Student: The target is a MoaD/ThiS family protein from Allomuricauda.

Target sequence: MYQTICSGAFHLTAQKQIKKEQMKVTIKYFGLVAEAADKYEEVLELNGALIASELKAQCLNGLSIADKDSVQIAVNQNLDDTTTIKDGDEVALLPPFAGG

Starting minibinder sequence: PPRNLSPAQRQRIADQAIEMAQIVLRNAPRTATIEELNARARAIGASAKRMLGLPDSFPDMPVVPIDPSLSPEEKVERLLDGLRAYLAELLAAQ

Modelled complex:
Amino acid sequence: MYQTICSGAFHLTAQKQIKKEQMKVTIKYFGLVAEAADKYEEVLELNGALIASELKAQCLNGLSIADKDSVQIAVNQNLDDTTTIKDGDEVALLPPFAGG
Amino acid sequence: PPRNLSPAQRQRIADQAIEMAQIVLRNAPRTATIEELNARARAIGASAKRMLGLPDSFPDMPVVPIDPSLSPEEKVERLLDGLRAYLAELLAAQ
């Protein structure tokens, strides 16, 4: 009757691998960063691994912000620009410390 | 965000100010002084005032008096309470 079982298993494995490479990350924009981005929040679909500093650069690219290096990034409430971004992470882009 | 904000958009600005303050204050160095913590909370309040379109003449967030013997966590909660009260004043002025 079949080698359908073997073929079906192969297709399921390929689909699982494709799902594991998809990454959805919530980006929240605060203060003047939100004004520049004209949004408070979005979900990004990302392929491949990123560290927080790389994601920050991607999100700020093209925005009219005078000092993009001063924008801070938090991942799951932790200020850390070196951590690896994971599926389901919440990322906050915070304006430079006004007043400190 | 545009100047003609809906009530839901104004509430979102206030909610995000609290979320930002939680991140900023809870990640502050253990060596941060009460003055430095107040400056951060008050800067967040000033940003919210500007985003909500209130004039410069509208009062700024007051300095929150904090007992220096409180734990770092308790100091942060006092500042968040002060910010919540200030944000409520900003929203009421709309």

Every structure and binding effect we discuss is inferred by computation, not observed in an experiment.

What does R40Y do in the binder's second helix?

Tutor: It underperforms the starting design in silico. The binder's Arg40 only grazes the target's Gly100, whereas tyrosine rests against the target's Phe97. Elsewhere, the binder's Met51 loses contact with the target's Glu35. Pairing two aromatic rings is apparently not enough, and the starting sequence remains the working design.

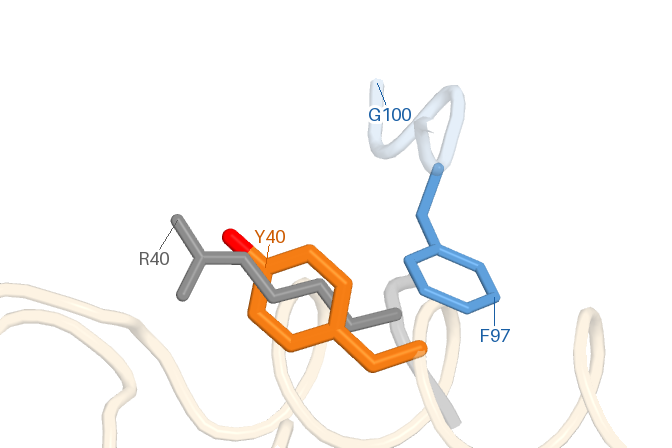
R40Y is shown near the target's Phe97 and Gly100, with the old side chain gray, the new one orange and target residues blue. The close-ups each come from a single predicted structure, whose polar contacts are dashed; the description keeps to bonds found in a majority of the models.

Student: What about M20A, in the first helix?

Tutor: This design outperforms the start in silico. Methionine reaches the target's Phe30, Leu94 and Pro95, while alanine keeps only Phe30. The binder's Arg40 now meets the target's Ala98, and its Met51 trades the target's Glu35 for Tyr40. A smaller side chain may let the helices settle more comfortably against the target. M20A joins the working design.

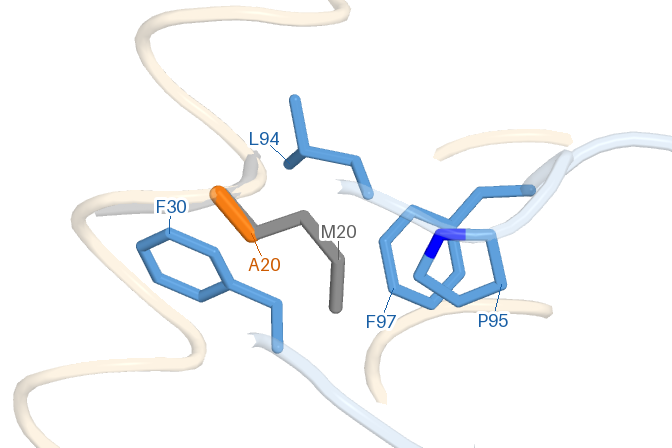
M20A is shown with the target's Phe30, Leu94, Pro95 and Phe97.

Student: And P1R, at the binder's N-terminus?

Tutor: It performs about the same as the working design in silico. The loop proline just brushes the target's Glu35, and arginine finds no lasting partner despite its opposite charge. Proline stays.

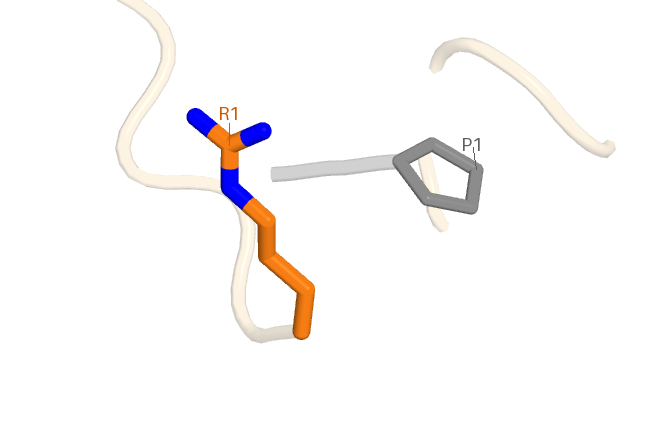
P1R is shown with the old binder laid onto the new pose and no target residue close enough to draw.

Student: How does Q16Y fare in the first helix?

Tutor: It underperforms by a wide margin in silico. Glutamine lies against the target's Phe30 and Tyr40 and hydrogen-bonds to the Tyr40 backbone. Tyrosine still touches both rings, adds the target's Lys28 and bonds to its Glu41, but the backbone bond disappears. Contacts shift on the binder's second helix too, suggesting that the bulky ring disturbs the fit.

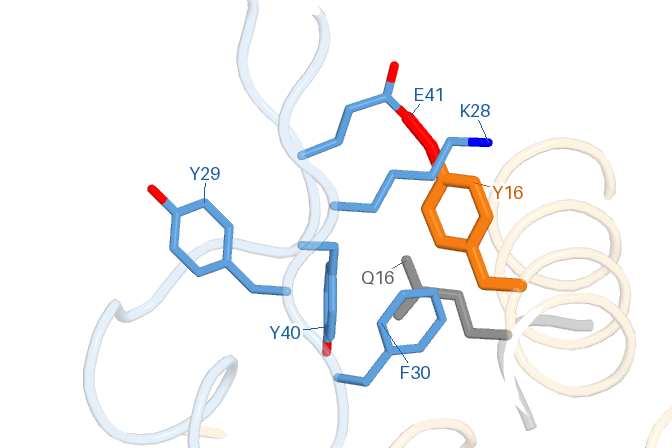
Q16Y appears among the target's Lys28, Tyr29, Phe30, Tyr40 and Glu41.

Student: What happens with I13Y, a turn earlier?

Tutor: In silico, it underperforms the working design. Both isoleucine and tyrosine touch the target's Tyr40, but the binder's Met51 now leaves that ring for the target's Glu35. These small differences do not clearly explain the result.

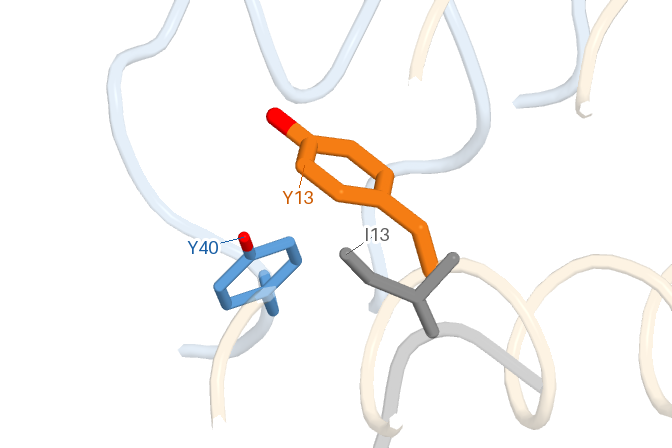
I13Y is drawn beside the target's Tyr40.

Student: What does A43G do in the second helix?

Tutor: The two designs come out about level in silico. Alanine sits against the target's Phe97, which glycine hardly reaches. The binder's Val24 and Ser47 pick up contact with that ring, perhaps making up for the missing methyl group. The working design keeps alanine.

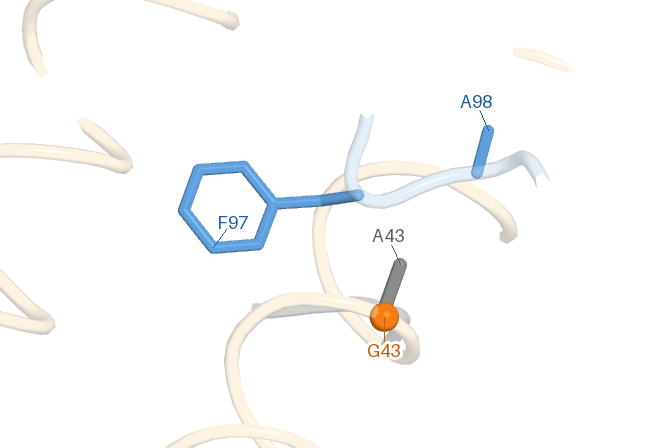
A43G is shown next to the target's Phe97 and Ala98.

Student: And I23Y, in the first helix?

Tutor: It underperforms severely in silico. Isoleucine nestles against the target's Ala74, Gln77 and Leu79. With tyrosine, the binder cannot be placed reliably, so its new contacts are unknown. A plausible reading is that this site cannot accommodate a long ring with a polar tip.

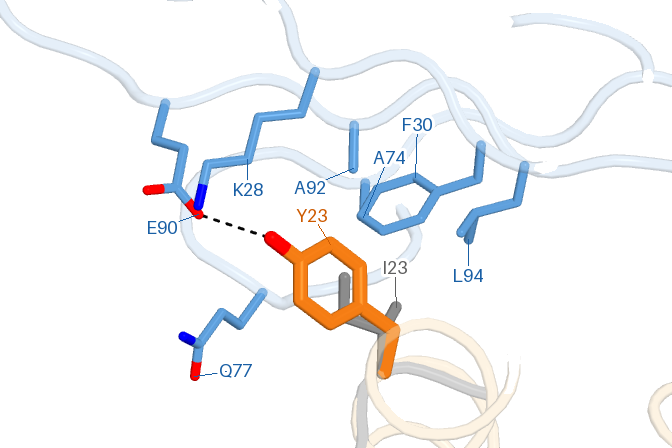
I23Y is drawn with the target's Lys28, Phe30, Ala74, Gln77, Glu90, Ala92 and Leu94.

Student: Back at the N-terminus, what about P1N?

Tutor: There is essentially no difference in silico, and the change is not kept. Proline's faint touch on the target's Glu35 gives way to no stable contact, and the binder's Ile23 loses the target's Ala74. Together with P1R, this suggests that the terminus contributes little.

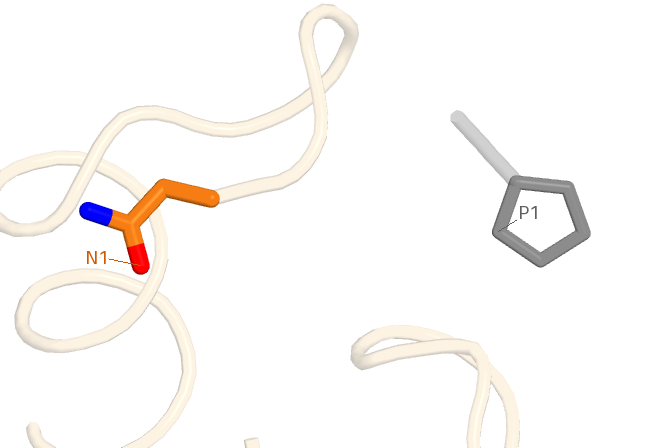
P1N is shown with the old binder superimposed on the new pose and no target residue near enough to draw.

Student: How does N27E do, further along the first helix?

Tutor: That design greatly underperforms in silico. Asparagine hydrogen-bonds to the backbone of the target's Gln77 and Leu79. Glutamate still touches Leu79 but makes neither bond. An amide can both donate and accept hydrogen bonds, whereas a carboxylate only accepts, so the longer, charged side chain probably matches this backbone poorly.

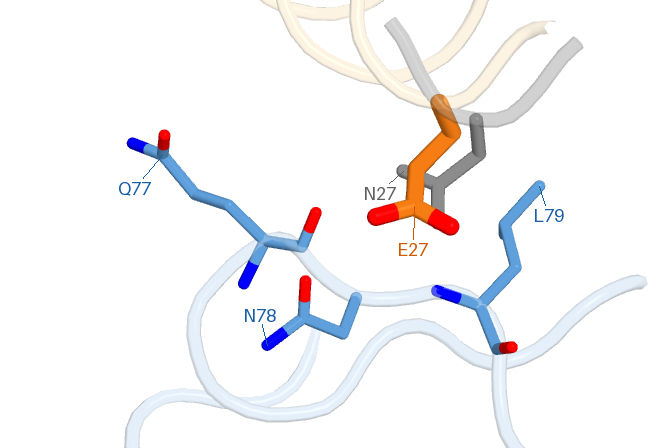
N27E appears beside the target's Gln77, Asn78 and Leu79.

Student: What comes of M51G, in the second helix?

Tutor: It roughly ties the working design in silico. Methionine lies against the target's Gly31 and Tyr40, while glycine merely skims Glu35. The binder's Gln16 also moves its backbone bond from the target's Tyr40 to Tyr29. Methionine stays, although its packing seems dispensable.

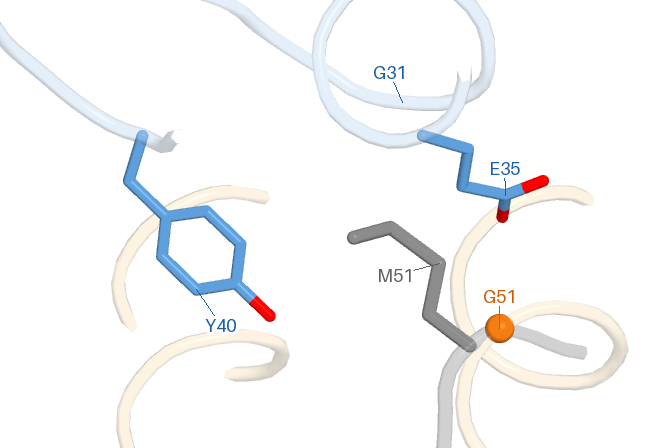
M51G is shown with the target's Gly31, Glu35 and Tyr40.

Student: And A43V, on the same helix?

Tutor: Valine underperforms heavily in silico. It touches the target's Phe97 just as alanine does, so the contacts alone give no explanation. Since glycine is tolerated, I infer that space is limited and a branched side chain takes up too much of it.

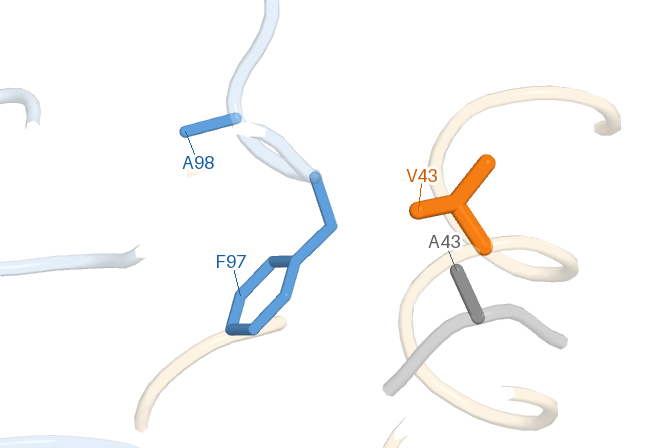
A43V is drawn near the target's Phe97 and Ala98.

Student: What does N27D do in the first helix?

Tutor: It underperforms sharply in silico. Aspartate keeps contact with the target's Leu79 but loses the backbone bonds to Gln77 and Leu79. As with glutamate, the binder's Val24 gains the target's Phe97 without rescuing the design. Aspartate is nearly the size of asparagine, which points to the lost amide or added charge more than to length.

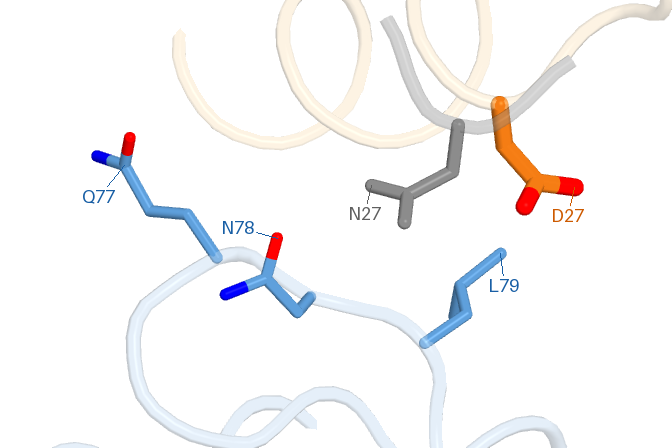
N27D is shown alongside the target's Gln77, Asn78 and Leu79.

Student: How about I23V, a turn earlier?

Tutor: In silico, this design underperforms by a large margin. Valine keeps the target's Gln77 and Leu79 but no longer reaches Ala74. Other designs lose that contact harmlessly, so the likelier cause is that a side chain one carbon shorter fills the whole site less well.

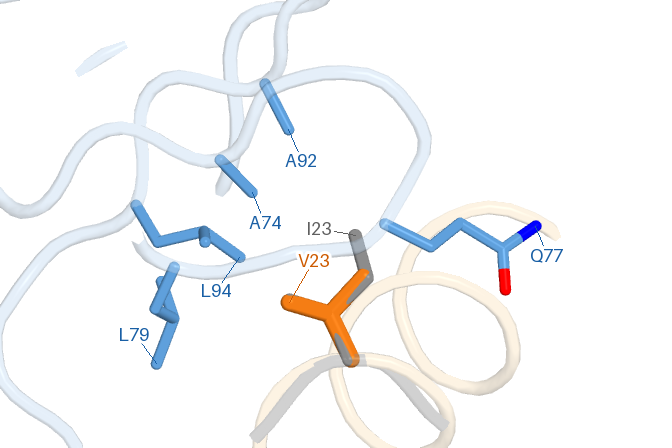
I23V appears among the target's Ala74, Gln77, Leu79, Ala92 and Leu94.

Student: And I23G at that position?

Tutor: Glycine also underperforms drastically in silico. It removes the side chain that meets the target's Ala74, Gln77 and Leu79, and no dependable binding arrangement emerges. Lost hydrophobic packing is a likely reason, and glycine may loosen the helix as well.

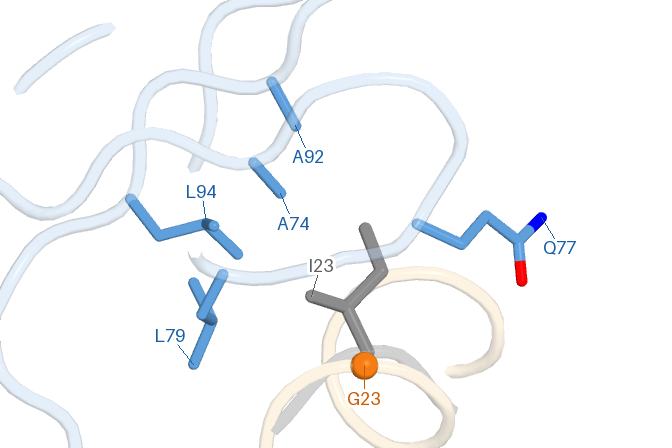
The I23G variant is laid onto the earlier design's pose, with the target's Ala74, Gln77, Leu79, Ala92 and Leu94.

Student: What happens with I44Y, in the second helix?

Tutor: It strongly underperforms the working design in silico. Isoleucine presses on the target's Phe97, while tyrosine gives that up and only grazes Leu94 and Pro95. On the binder's first helix, Ile13 loses the target's Tyr40, Gln16 loses its backbone bond and Ile23 loses the target's Ala74. Such scattered losses suggest that the ring shifts how the binder sits.

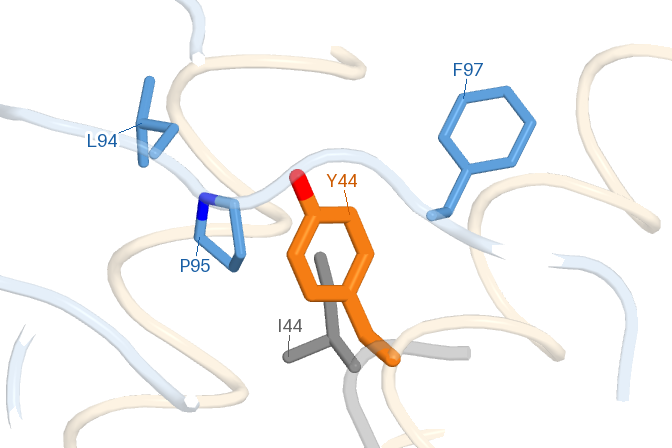
I44Y is drawn with the target's Leu94, Pro95 and Phe97.

Student: What about M51R, further along that helix?

Tutor: The result is about even in silico. Arginine keeps the target's Gly31, leaves Tyr40 and forms a salt bridge with Glu35. The binder's Gln16 again switches its backbone bond to the target's Tyr29. The charge pair may only repay the cost of taking charged groups out of water. Methionine remains.

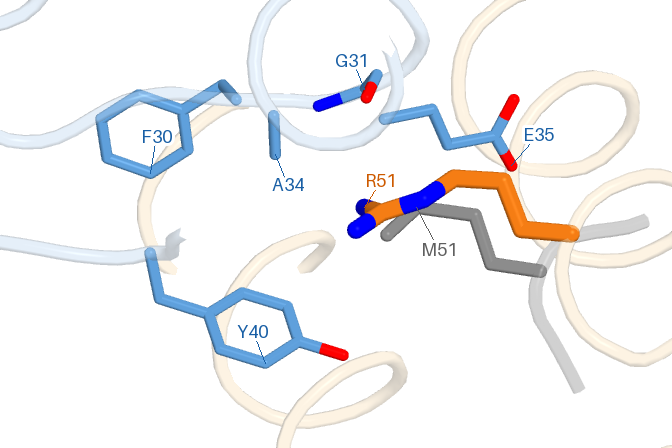
M51R is shown with the target's Phe30, Gly31, Ala34, Glu35 and Tyr40.

Student: How does A20V fare in the first helix?

Tutor: It underperforms badly in silico. Alanine touches the target's Phe30, and valine adds Leu94 and Phe97. However, the binder's Arg12 and Ile13 lose the target's Tyr40, and its Gln16 loses the bond to that residue's backbone. With methionine also trailing alanine, bulk here seems to gain local contact at the expense of the overall fit.

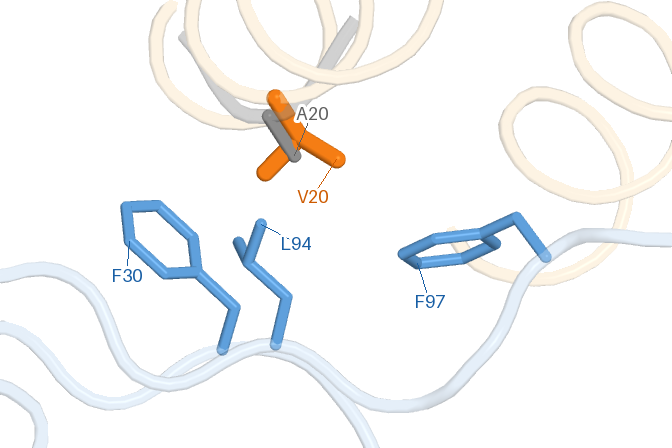
A20V appears beside the target's Phe30, Leu94 and Phe97.

Student: And Q16N, a turn earlier?

Tutor: Asparagine outperforms the working design's glutamine in silico. It stays against the target's Phe30 and Tyr40, and replaces the bond to the Tyr40 backbone with bonds to the backbone of Tyr29 and Gly31. The shorter amide probably suits the geometry of that stretch. Among other shifts, the binder's Ile23 trades the target's Ala74 for Phe30. Q16N joins M20A in the working design.

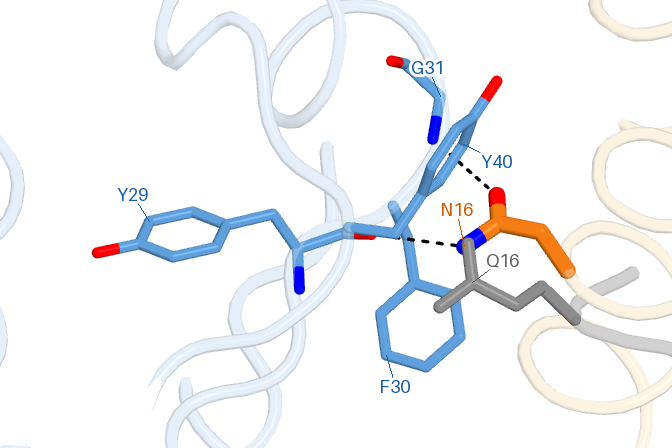
Q16N is drawn with the target's Tyr29, Phe30, Gly31 and Tyr40.

Student: What does M51K do in the second helix?

Tutor: It underperforms the updated working design in silico. Methionine touches the target's Gly31, Glu35 and Tyr40. Lysine leaves Tyr40, bonds to the Gly31 backbone and forms a salt bridge with Glu35, while the binder's Arg50 loses its own bridge to that glutamate. Lysine may therefore just displace an existing charge pair.

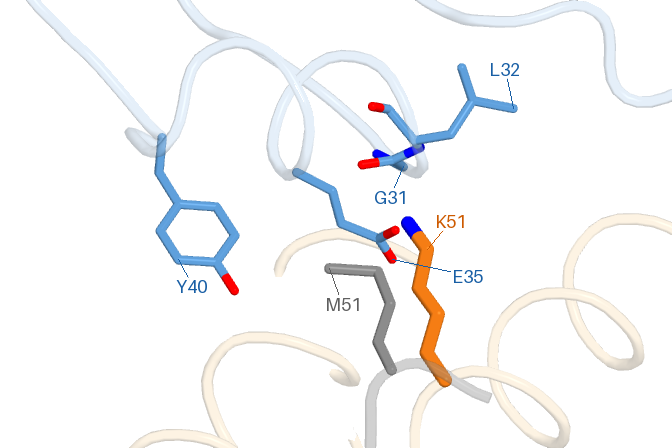
M51K is shown near the target's Gly31, Leu32, Glu35 and Tyr40.

Student: Which design is best overall?

Tutor: The one carrying M20A and Q16N, which far outperforms the start in silico and has a confidently predicted interface.

Its sequence is: PPRNLSPAQRQRIADNAIEAAQIVLRNAPRTATIEELNARARAIGASAKRMLGLPDSFPDMPVVPIDPSLSPEEKVERLLDGLRAYLAELLAAQ

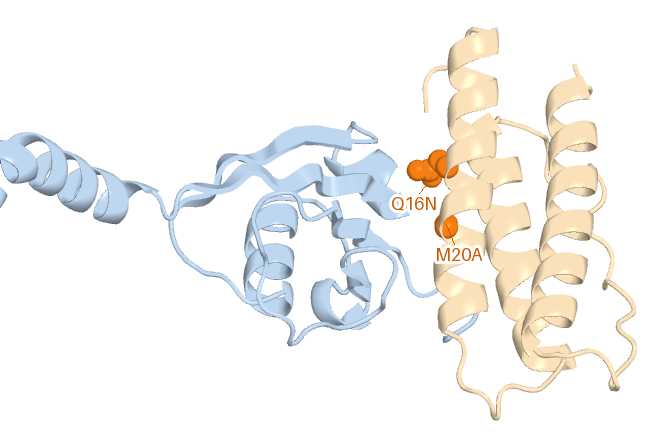
The whole final complex is shown with the target pale blue, the binder pale orange and the side chains changed by Q16N and M20A as orange spheres.

Student: So what does this target want from a binder?

Tutor: The predictions favor a closely fitted hydrophobic center flanked by neutral amides. On the binder's first helix, Ile23 meets the target's Phe30, Leu79 and Leu94, and a small Ala20 lies against the target's Phe30 and Phe97. To either side, the binder's Asn16 bonds to the target backbone at Tyr29 and Gly31, and its Asn27 does so at Gln77 and Leu79. On the second helix, a small residue at 43 and isoleucine at 44 suit the target's Phe97.

The predictions disfavor extra bulk at binder positions 20 and 43, acids at 27, and tyrosine at 13, 16, 23, 40 or 44. At 23, even shortening to valine is costly. Position 1 tolerates both replacements tried, and 51 tolerates glycine or arginine, though neither salt bridge from there improves predicted binding. Side-chain fit and backbone hydrogen bonds appear to matter more than simply adding contacts.